# Fitting a nanobody to a helical surface

How does one binding surface satisfy both greasy and charged side chains? The first kind favors burial, while the second pays for losing water unless it finds a polar partner. The two lie side by side on the helices of our target, a sigma-54 factor interaction domain-containing protein from Bacteroidota. The binder is a nanobody of 118 residues.

Target sequence: MNDRKEDIPDRIQTFLEDISNIYKAKKKTIQKEAIELLQKHSWTGNIRELRNVVERLVIMSESTITPEDVKKYL

Starting nanobody: EVQLLESGGGEVQPGGSLRLSCAASGFTISDVFMHWYRQAPGKQREWVSTIDTLGILFYAESVKGRFTISRDNAKNTLYLQMSSLRAEDTAVYYCARLDYGRRIKMVWGQGTLVTVKP

Folding the sequences together gives this model.
């Protein structure tokens, strides 16, 4: 499991693509500021935690995941 | 092996109520997000409701206020209480979870048919 902060943006995009495709939803995008908030977050090093947050964001957001969405569900 | 088995479907009049169940095996339902989806004839499968690992509840706008998702962790069973049913709620209802194995994929039950008669 990779815990480095520099890998987080790529992992978020991969999770978004995979999860959005599975839900057969319009591909969701994420604002740069939202990625930055996720990257700054003190993750416990558990990829499961990141997956749960991304899954929650996909369920609750419209077409674009904003920094406000991250603040609400992080 | 992960298995999901829905039950509780049937015929009901408009305004009526049904409770759907989804018996889960091969995993603990409180460890993952659990979902209800439905598919009307000739339409794409659509999301209905989700309960997350913290017990937070989410609903599609079309069912909010009428449907309630819940789970019984001791029975490892997911529920969907449906009330104020309408003709447009007629569909096969599926419970589901994401599987994070080699590929992220959705695991579906076989479905239970809900028919709201005109």
């Amino acid at each position: 499991m990779n815990d480095r902060k520099e890998d987080i943006p790529d992992r978020i995009q991969t999770f978004l693509e995979d999860i959005s495709n599975i839900y057969k939803a319009k591909k969701k995008t994420i604002q740069k500021e939202a990625i930055e908030l996720l990257q700054k977050h003190s993750w416990t090093g558990n990829i499961r935690e990141l997956r749960n947050v991304v899954e929650r964001l996909v369920i609750m957001s419209e077409s674009t995941i904003t920094p406000e969405d991250v603040k609400k569900y992080l | 092996e992960v298995q999901l088995l829905e039950s509780g479907g049937g015929e009901v009049q408009p305004g009526g109520s049904l409770r759907l169940s989804c018996a889960a095996s091969g995993f603990t339902i409180s460890d993952v997000f659990m979902h209800w989806y439905r598919q009307a004839p000739g339409k794409q499968r659509e999301w209905v409701s989700t309960i997350d690992t913290l017990g937070i509840l989410f609903y599609a706008e079309s069912v909010k206020g009428r449907f309630t998702i819940s789970r019984d962790n001791a029975k490892n069973t997911l529920y969907l209480q449906m009330s104020s049913l309408r003709a447009e709620d007629t569909a096969v209802y599926y419970c589901a979870r994401l599987d994070y194995g080699r590929r992220i994929k959705m695991v579906w039950g076989q479905g239970t048919l809900v028919t709201v008669k005109p």

Every structure and every change in binding here is computed, and none is measured. Residues are numbered sequentially along each chain, without an antibody numbering scheme. Each mutant is built on, and compared with, the best design so far, called the reference.

## The CDR3 and CDR2 contacts

How does the L98V mutant bind compared with the starting design?

Prediction: It binds more tightly. In the binder's CDR3 loop, Leu98 lies against target Ile19, Ile22, Tyr23 and Glu55, whereas the shorter valine reaches only Ile22. Binder His35 also loses its hydrogen bond to Glu55. Over in CDR2, however, Leu54 now meets target Arg56 and Ile56 meets target Tyr73, so less bulk at 98 may let the nanobody settle differently. This mutant becomes the reference.

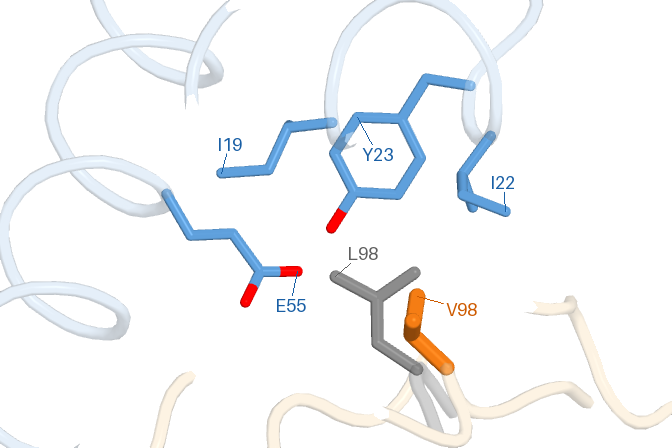
L98V beside target Ile19, Ile22, Tyr23 and Glu55, with the old side chain gray, the new one orange and target residues blue. Each close-up shows one of several predicted models, with close polar atoms joined by dashes; the text goes by what most predictions agree on, which may be fewer bonds.

Were the binder to carry T53R and Y100F, how would it fare?

Prediction: Likely far worse than the reference. Binder Thr53 grazes target Asn52 and Arg56, while binder Tyr100 rests on Arg51 and Glu55 and hydrogen-bonds to the latter. The mutant cannot be placed reliably. Bulk and positive charge near Arg56 could be responsible, as could the missing tyrosine hydroxyl.

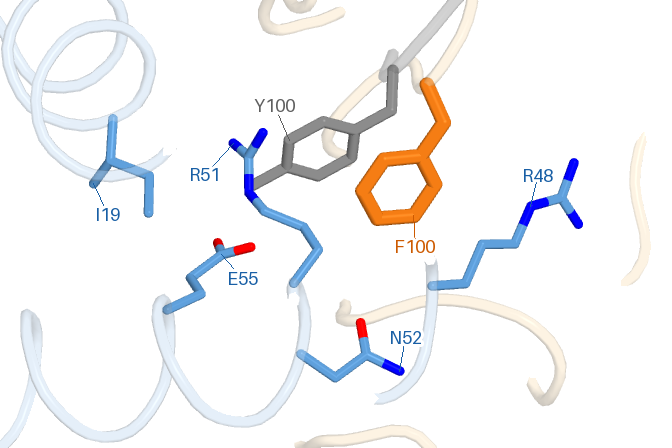
Y100F, one mutation of the pair, with target residues including Arg51, Asn52 and Glu55.

Does L54G disrupt association with the target?

Prediction: Yes, association is weakened. Glycine has no side chain to replace the leucine lying against target Arg56, and binder Ile56 loses touch with target Tyr73. Arginine offers a hydrocarbon stem as well as a charge, and covering it probably helps.

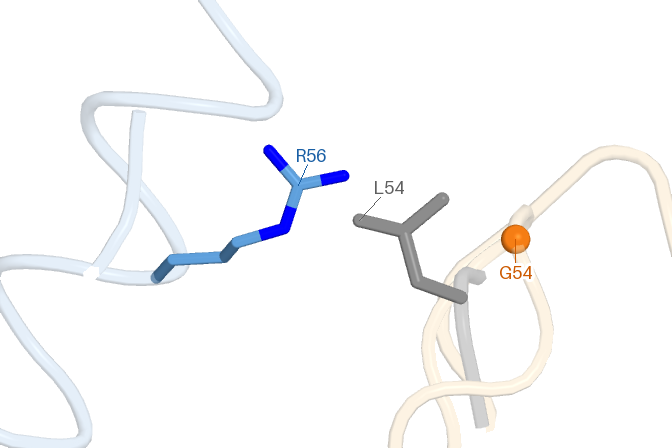
L54G next to target Arg56.

Is L54I an upgrade?

Prediction: No, more of a sidegrade. Isoleucine leans on target Arg56 as leucine does, suggesting that the branching of this side chain matters little. The reference keeps Leu54.

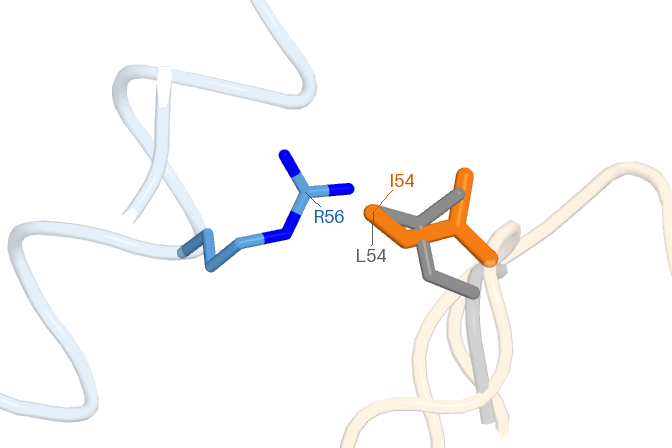
L54I next to target Arg56.

How does the T53Y mutant compare with the reference?

Prediction: It binds far more weakly. Threonine only brushes target Asn52 and Arg56, yet with tyrosine no dependable binding arrangement emerges. A residue that makes little contact may still have little room to grow.

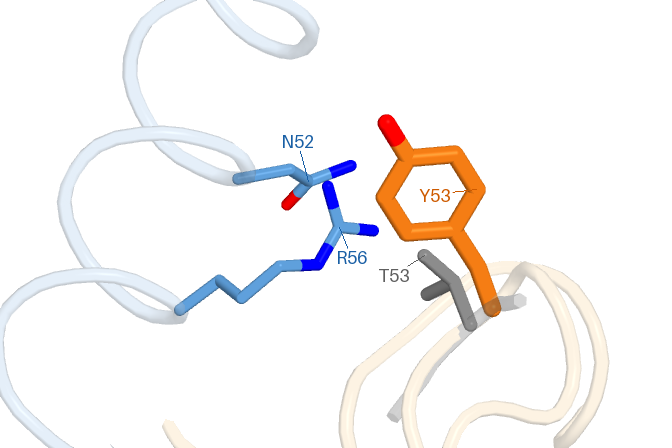
T53Y near target Asn52 and Arg56.

How would a binder carrying both D52E and T53W fare?

Prediction: Likely much worse than the reference. Binder Asp52 forms a salt bridge with target Arg56, and Thr53 sits just beside it; the mutant's contacts are uncertain. Glutamate keeps the charge but may overreach, and tryptophan may crowd the site as tyrosine appears to. The pairing leaves their shares unknown.

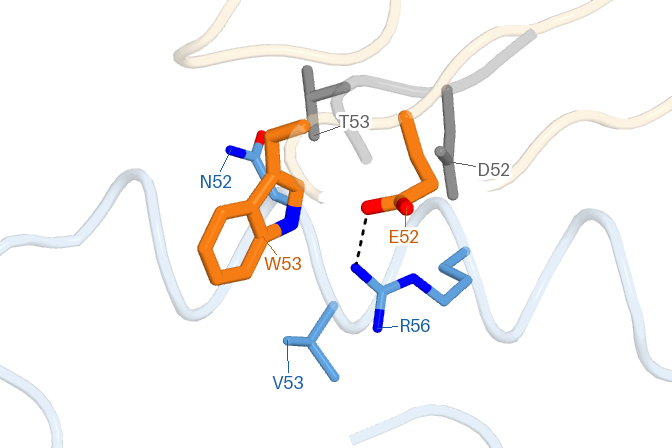
D52E and T53W with target Asn52, Val53 and Arg56.

Does F58M disrupt association?

Prediction: No, association is essentially unaffected. Binder Phe58 touches target Ile59, and the flexible methionine reaches Arg56 and Met60 as well. Meanwhile, binder Ile56 parts from target Tyr73. The wider reach brings no net gain, so Phe58 stays.

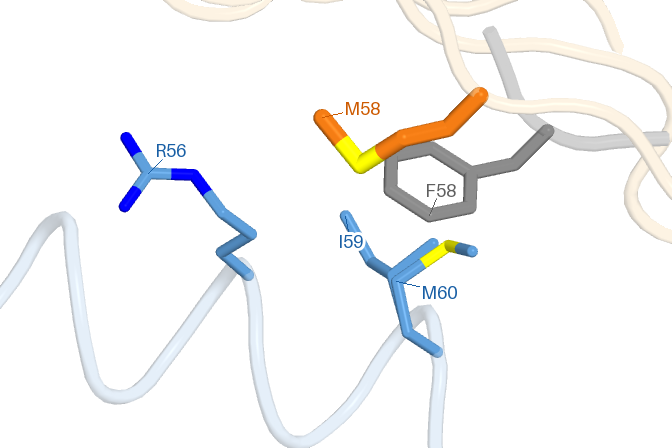
F58M with target Arg56, Ile59 and Met60.

Is R102G an improvement?

Prediction: No, it comes out about even. Neither arginine nor glycine at this CDR3 position holds a lasting contact with the target. Binder Ile56 again leaves target Tyr73, apparently at little cost. The reference is unchanged.

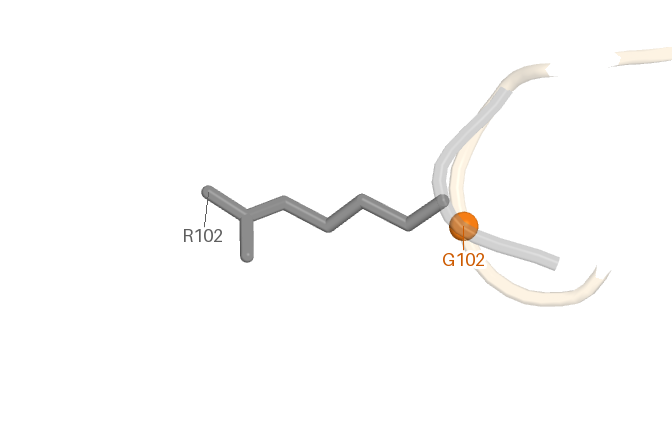
R102G, with no target residue near enough to draw.

How does the mutant with L54D and M106L bind?

Prediction: More weakly than the reference. Binder Leu54 covers target Arg56, and binder Met106 lies on target Ile22 and Tyr23, but where their replacements sit is unclear. Aspartate might seem a natural partner for arginine, yet it gives up nonpolar surface, and leucine has less reach than methionine. Either could explain the loss.

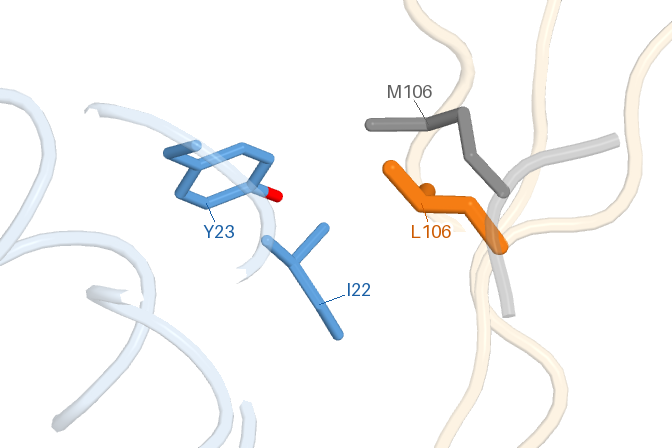
M106L, one mutation of the pair, with target Ile22 and Tyr23.

## Around target Arg56, Ile59 and Met60

Were the binder to carry I56L and F58A, how would it do?

Prediction: Likely better than the reference. Binder Ile56 touches only target Tyr73, whereas Leu56 spans target Arg56, Met60 and Tyr73. Binder Ala58 just skims Ile59 and Met60, giving up the phenylalanine's packing against Ile59. Removing the ring may make room for the leucine, though neither mutation is tested alone. Both are carried forward.

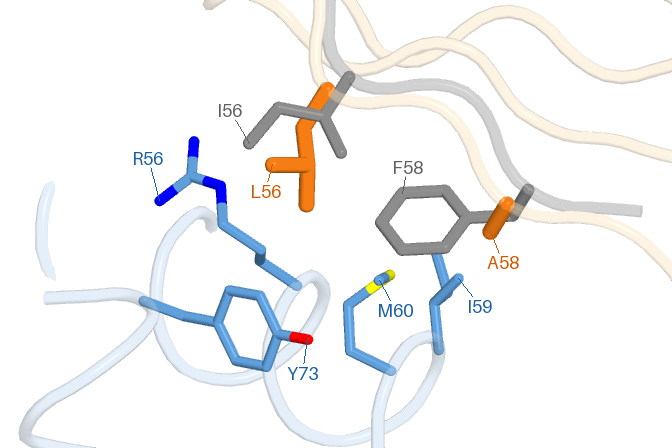
I56L and F58A with target Arg56, Ile59, Met60 and Tyr73.

Does L54W disturb the association?

Prediction: No, it stays about the same. Tryptophan keeps leucine's contact with target Arg56 and extends to Tyr73, while binder Thr53 gains a hydrogen bond to Arg56. The contacts do not explain why these additions bring no benefit. Leu54 remains.

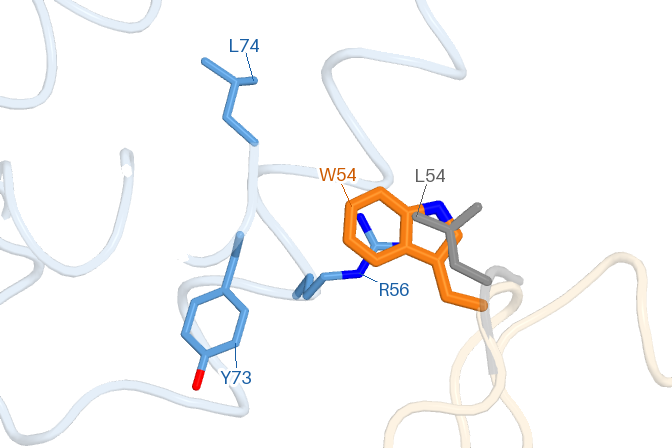
L54W with target Arg56, Tyr73 and Leu74.

Is F33G an upgrade?

Prediction: No, a severe downgrade. In the binder's CDR1, Phe33 lies across target Asn52, Glu55, Arg56 and Ile59. With glycine, the complex has no trustworthy placement. The ring probably serves as a broad platform for this helix, and glycine may also loosen the loop.

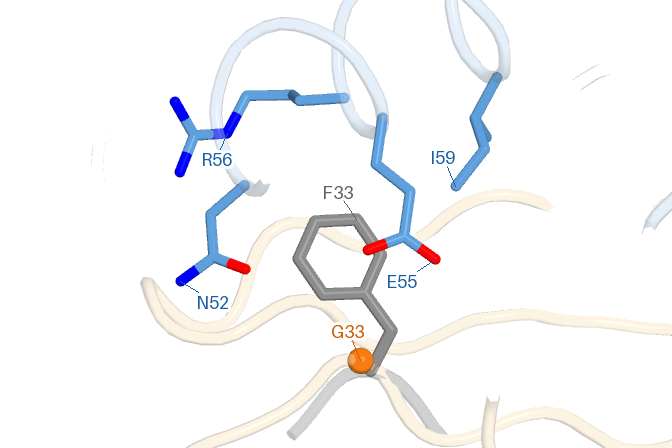
F33G with target Asn52, Glu55, Arg56 and Ile59.

## Around target Ile22 and Tyr23

How does the M106W mutant bind relative to the reference?

Prediction: It binds far more tightly. Like methionine, tryptophan lies against target Ile22 and Tyr23, but it also hydrogen-bonds to the backbone of Ile22. Elsewhere, binder Tyr100 gains packing against target Glu55. The indole plausibly suits this spot because it combines a wide nonpolar face with an NH donor. This mutant is the new reference.

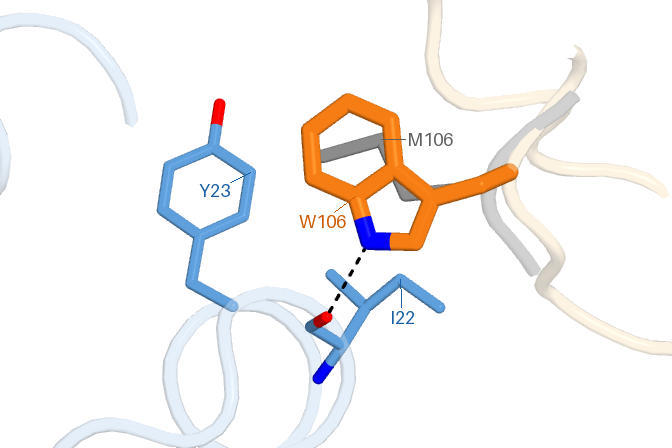
M106W with target Ile22 and Tyr23.

Were the binder to carry K105I, how would it fare?

Prediction: Likely far worse than the reference. Binder Lys105 makes only glancing contact with target Ile22, and the mutant's position on the target is uncertain. So slight a contact does not explain the loss; perhaps the branched isoleucine alters the shape of CDR3 next to Trp106.

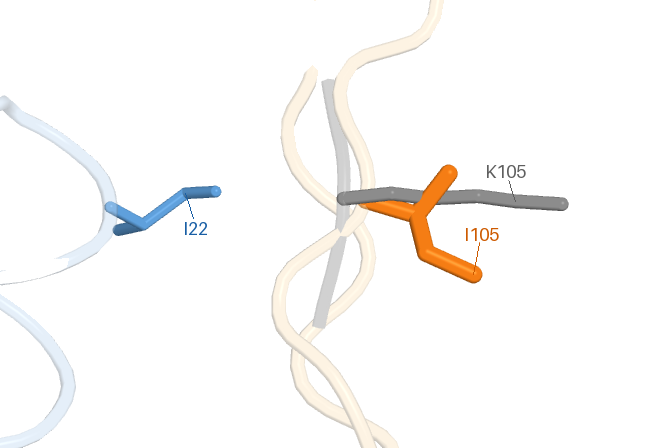
K105I near target Ile22, with the mutant laid onto the reference's pose.

## Across the helical face

Do L57V and Y100F together disrupt association?

Prediction: Yes, association is weakened. Leucine and valine at binder position 57 both scarcely reach target Met60, which loses binder Leu56 as a packing partner and gains Ala58. Binder Phe100 still lies on target Arg51 and Glu55 and adds Ile19, but cannot hydrogen-bond to Glu55. Both mutants containing Y100F do worse, which casts suspicion on the lost hydroxyl without isolating it.

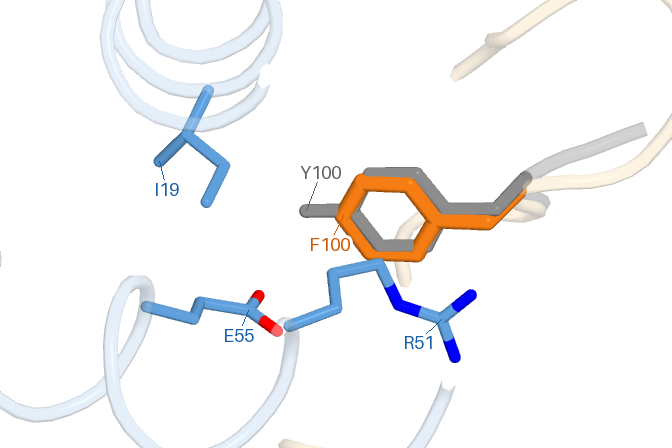
Y100F, one mutation of the pair, with target Ile19, Arg51 and Glu55.

Is F33L combined with V98L an upgrade?

Prediction: No, a large downgrade. Binder Leu33 keeps target Asn52 and Glu55 but loses Arg56 and Ile59, while binder Leu98 adds Tyr23 and Glu55 to its contact with Ile22. Binder Trp47 now meets Ile59, and hydrogen bonds form from the binder's Asp31 backbone to Asn52 and from its Thr53 to Arg56. These gains do not compensate. Since F33G hurts and L98V helps, both mutations may contribute.

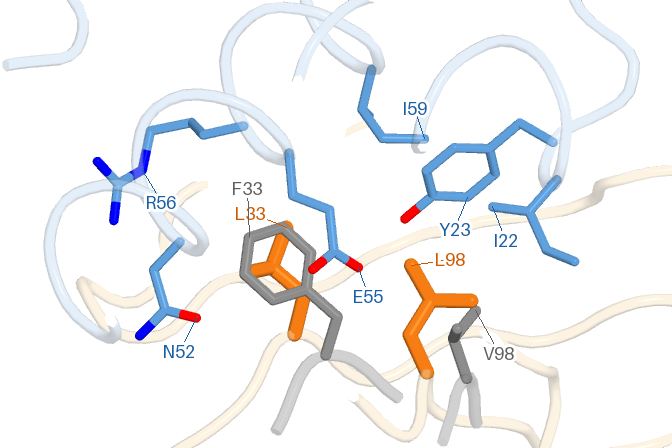
F33L and V98L with target Ile22, Tyr23, Asn52, Glu55, Arg56 and Ile59.

How does the I104L mutant bind?

Prediction: More weakly than the reference. Binder Ile104 touches target Asp18 and Ile22, whereas leucine retains only Asp18. The two side chains are the same size, so the position of the branch probably decides whether Ile22 is covered.

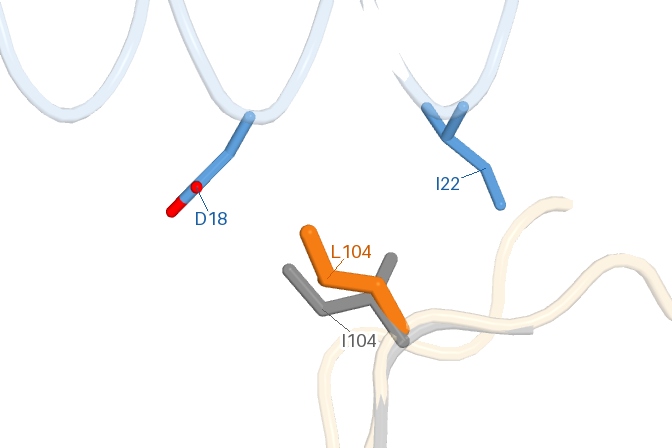
I104L with target Asp18 and Ile22.

How would the binder fare with D52Y?

Prediction: Likely far worse than the reference. Tyrosine cannot replace the aspartate's salt bridge to target Arg56, and the mutant has no convincing bound arrangement. Lost charge and added bulk are both plausible causes.

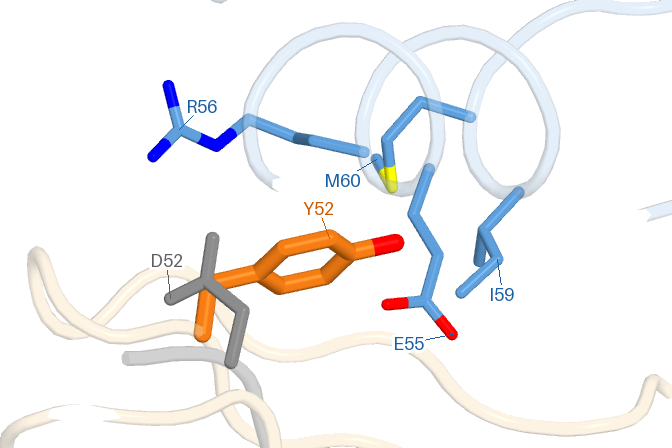
D52Y with target Glu55, Arg56, Ile59 and Met60.

## The whole interface

The best design carries I56L, F58A, L98V and M106W. It is predicted to bind far better than the starting nanobody, and its interface is modelled with confidence.

Final nanobody: EVQLLESGGGEVQPGGSLRLSCAASGFTISDVFMHWYRQAPGKQREWVSTIDTLGLLAYAESVKGRFTISRDNAKNTLYLQMSSLRAEDTAVYYCARVDYGRRIKWVWGQGTLVTVKP

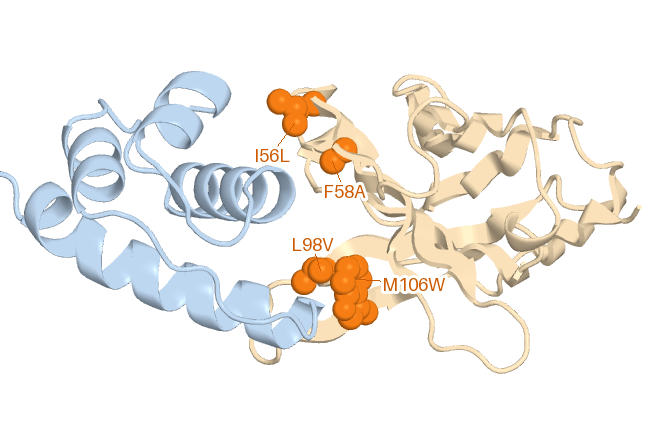
The final complex, with the target pale blue, the binder pale orange and side chains that differ from the start as orange spheres.

What, then, does this target want? Around target Ile22 and Tyr23, the predictions favor nonpolar side chains of particular shapes: a compact valine at binder position 98, isoleucine over leucine at 104, and above all tryptophan at 106, which adds a hydrogen bond to the target backbone. Binder His35 supplies another to Tyr23.

Along the target helix from Arg51 to Met60, they favor a binder with an aromatic Phe33, an Asp52 paired with Arg56, and probably a Tyr100 offering its hydroxyl to Glu55. Binder position 54 accepts leucine, isoleucine or tryptophan about equally, and Leu56 with Ala58 is favored as a pair.

The predictions argue against glycine at binder positions 33 and 54, bulky residues at 52 and 53, and isoleucine in place of Lys105. They also give no reason to chase contacts for their own sake: on this surface, a smaller side chain can be favored over a larger one that touches more.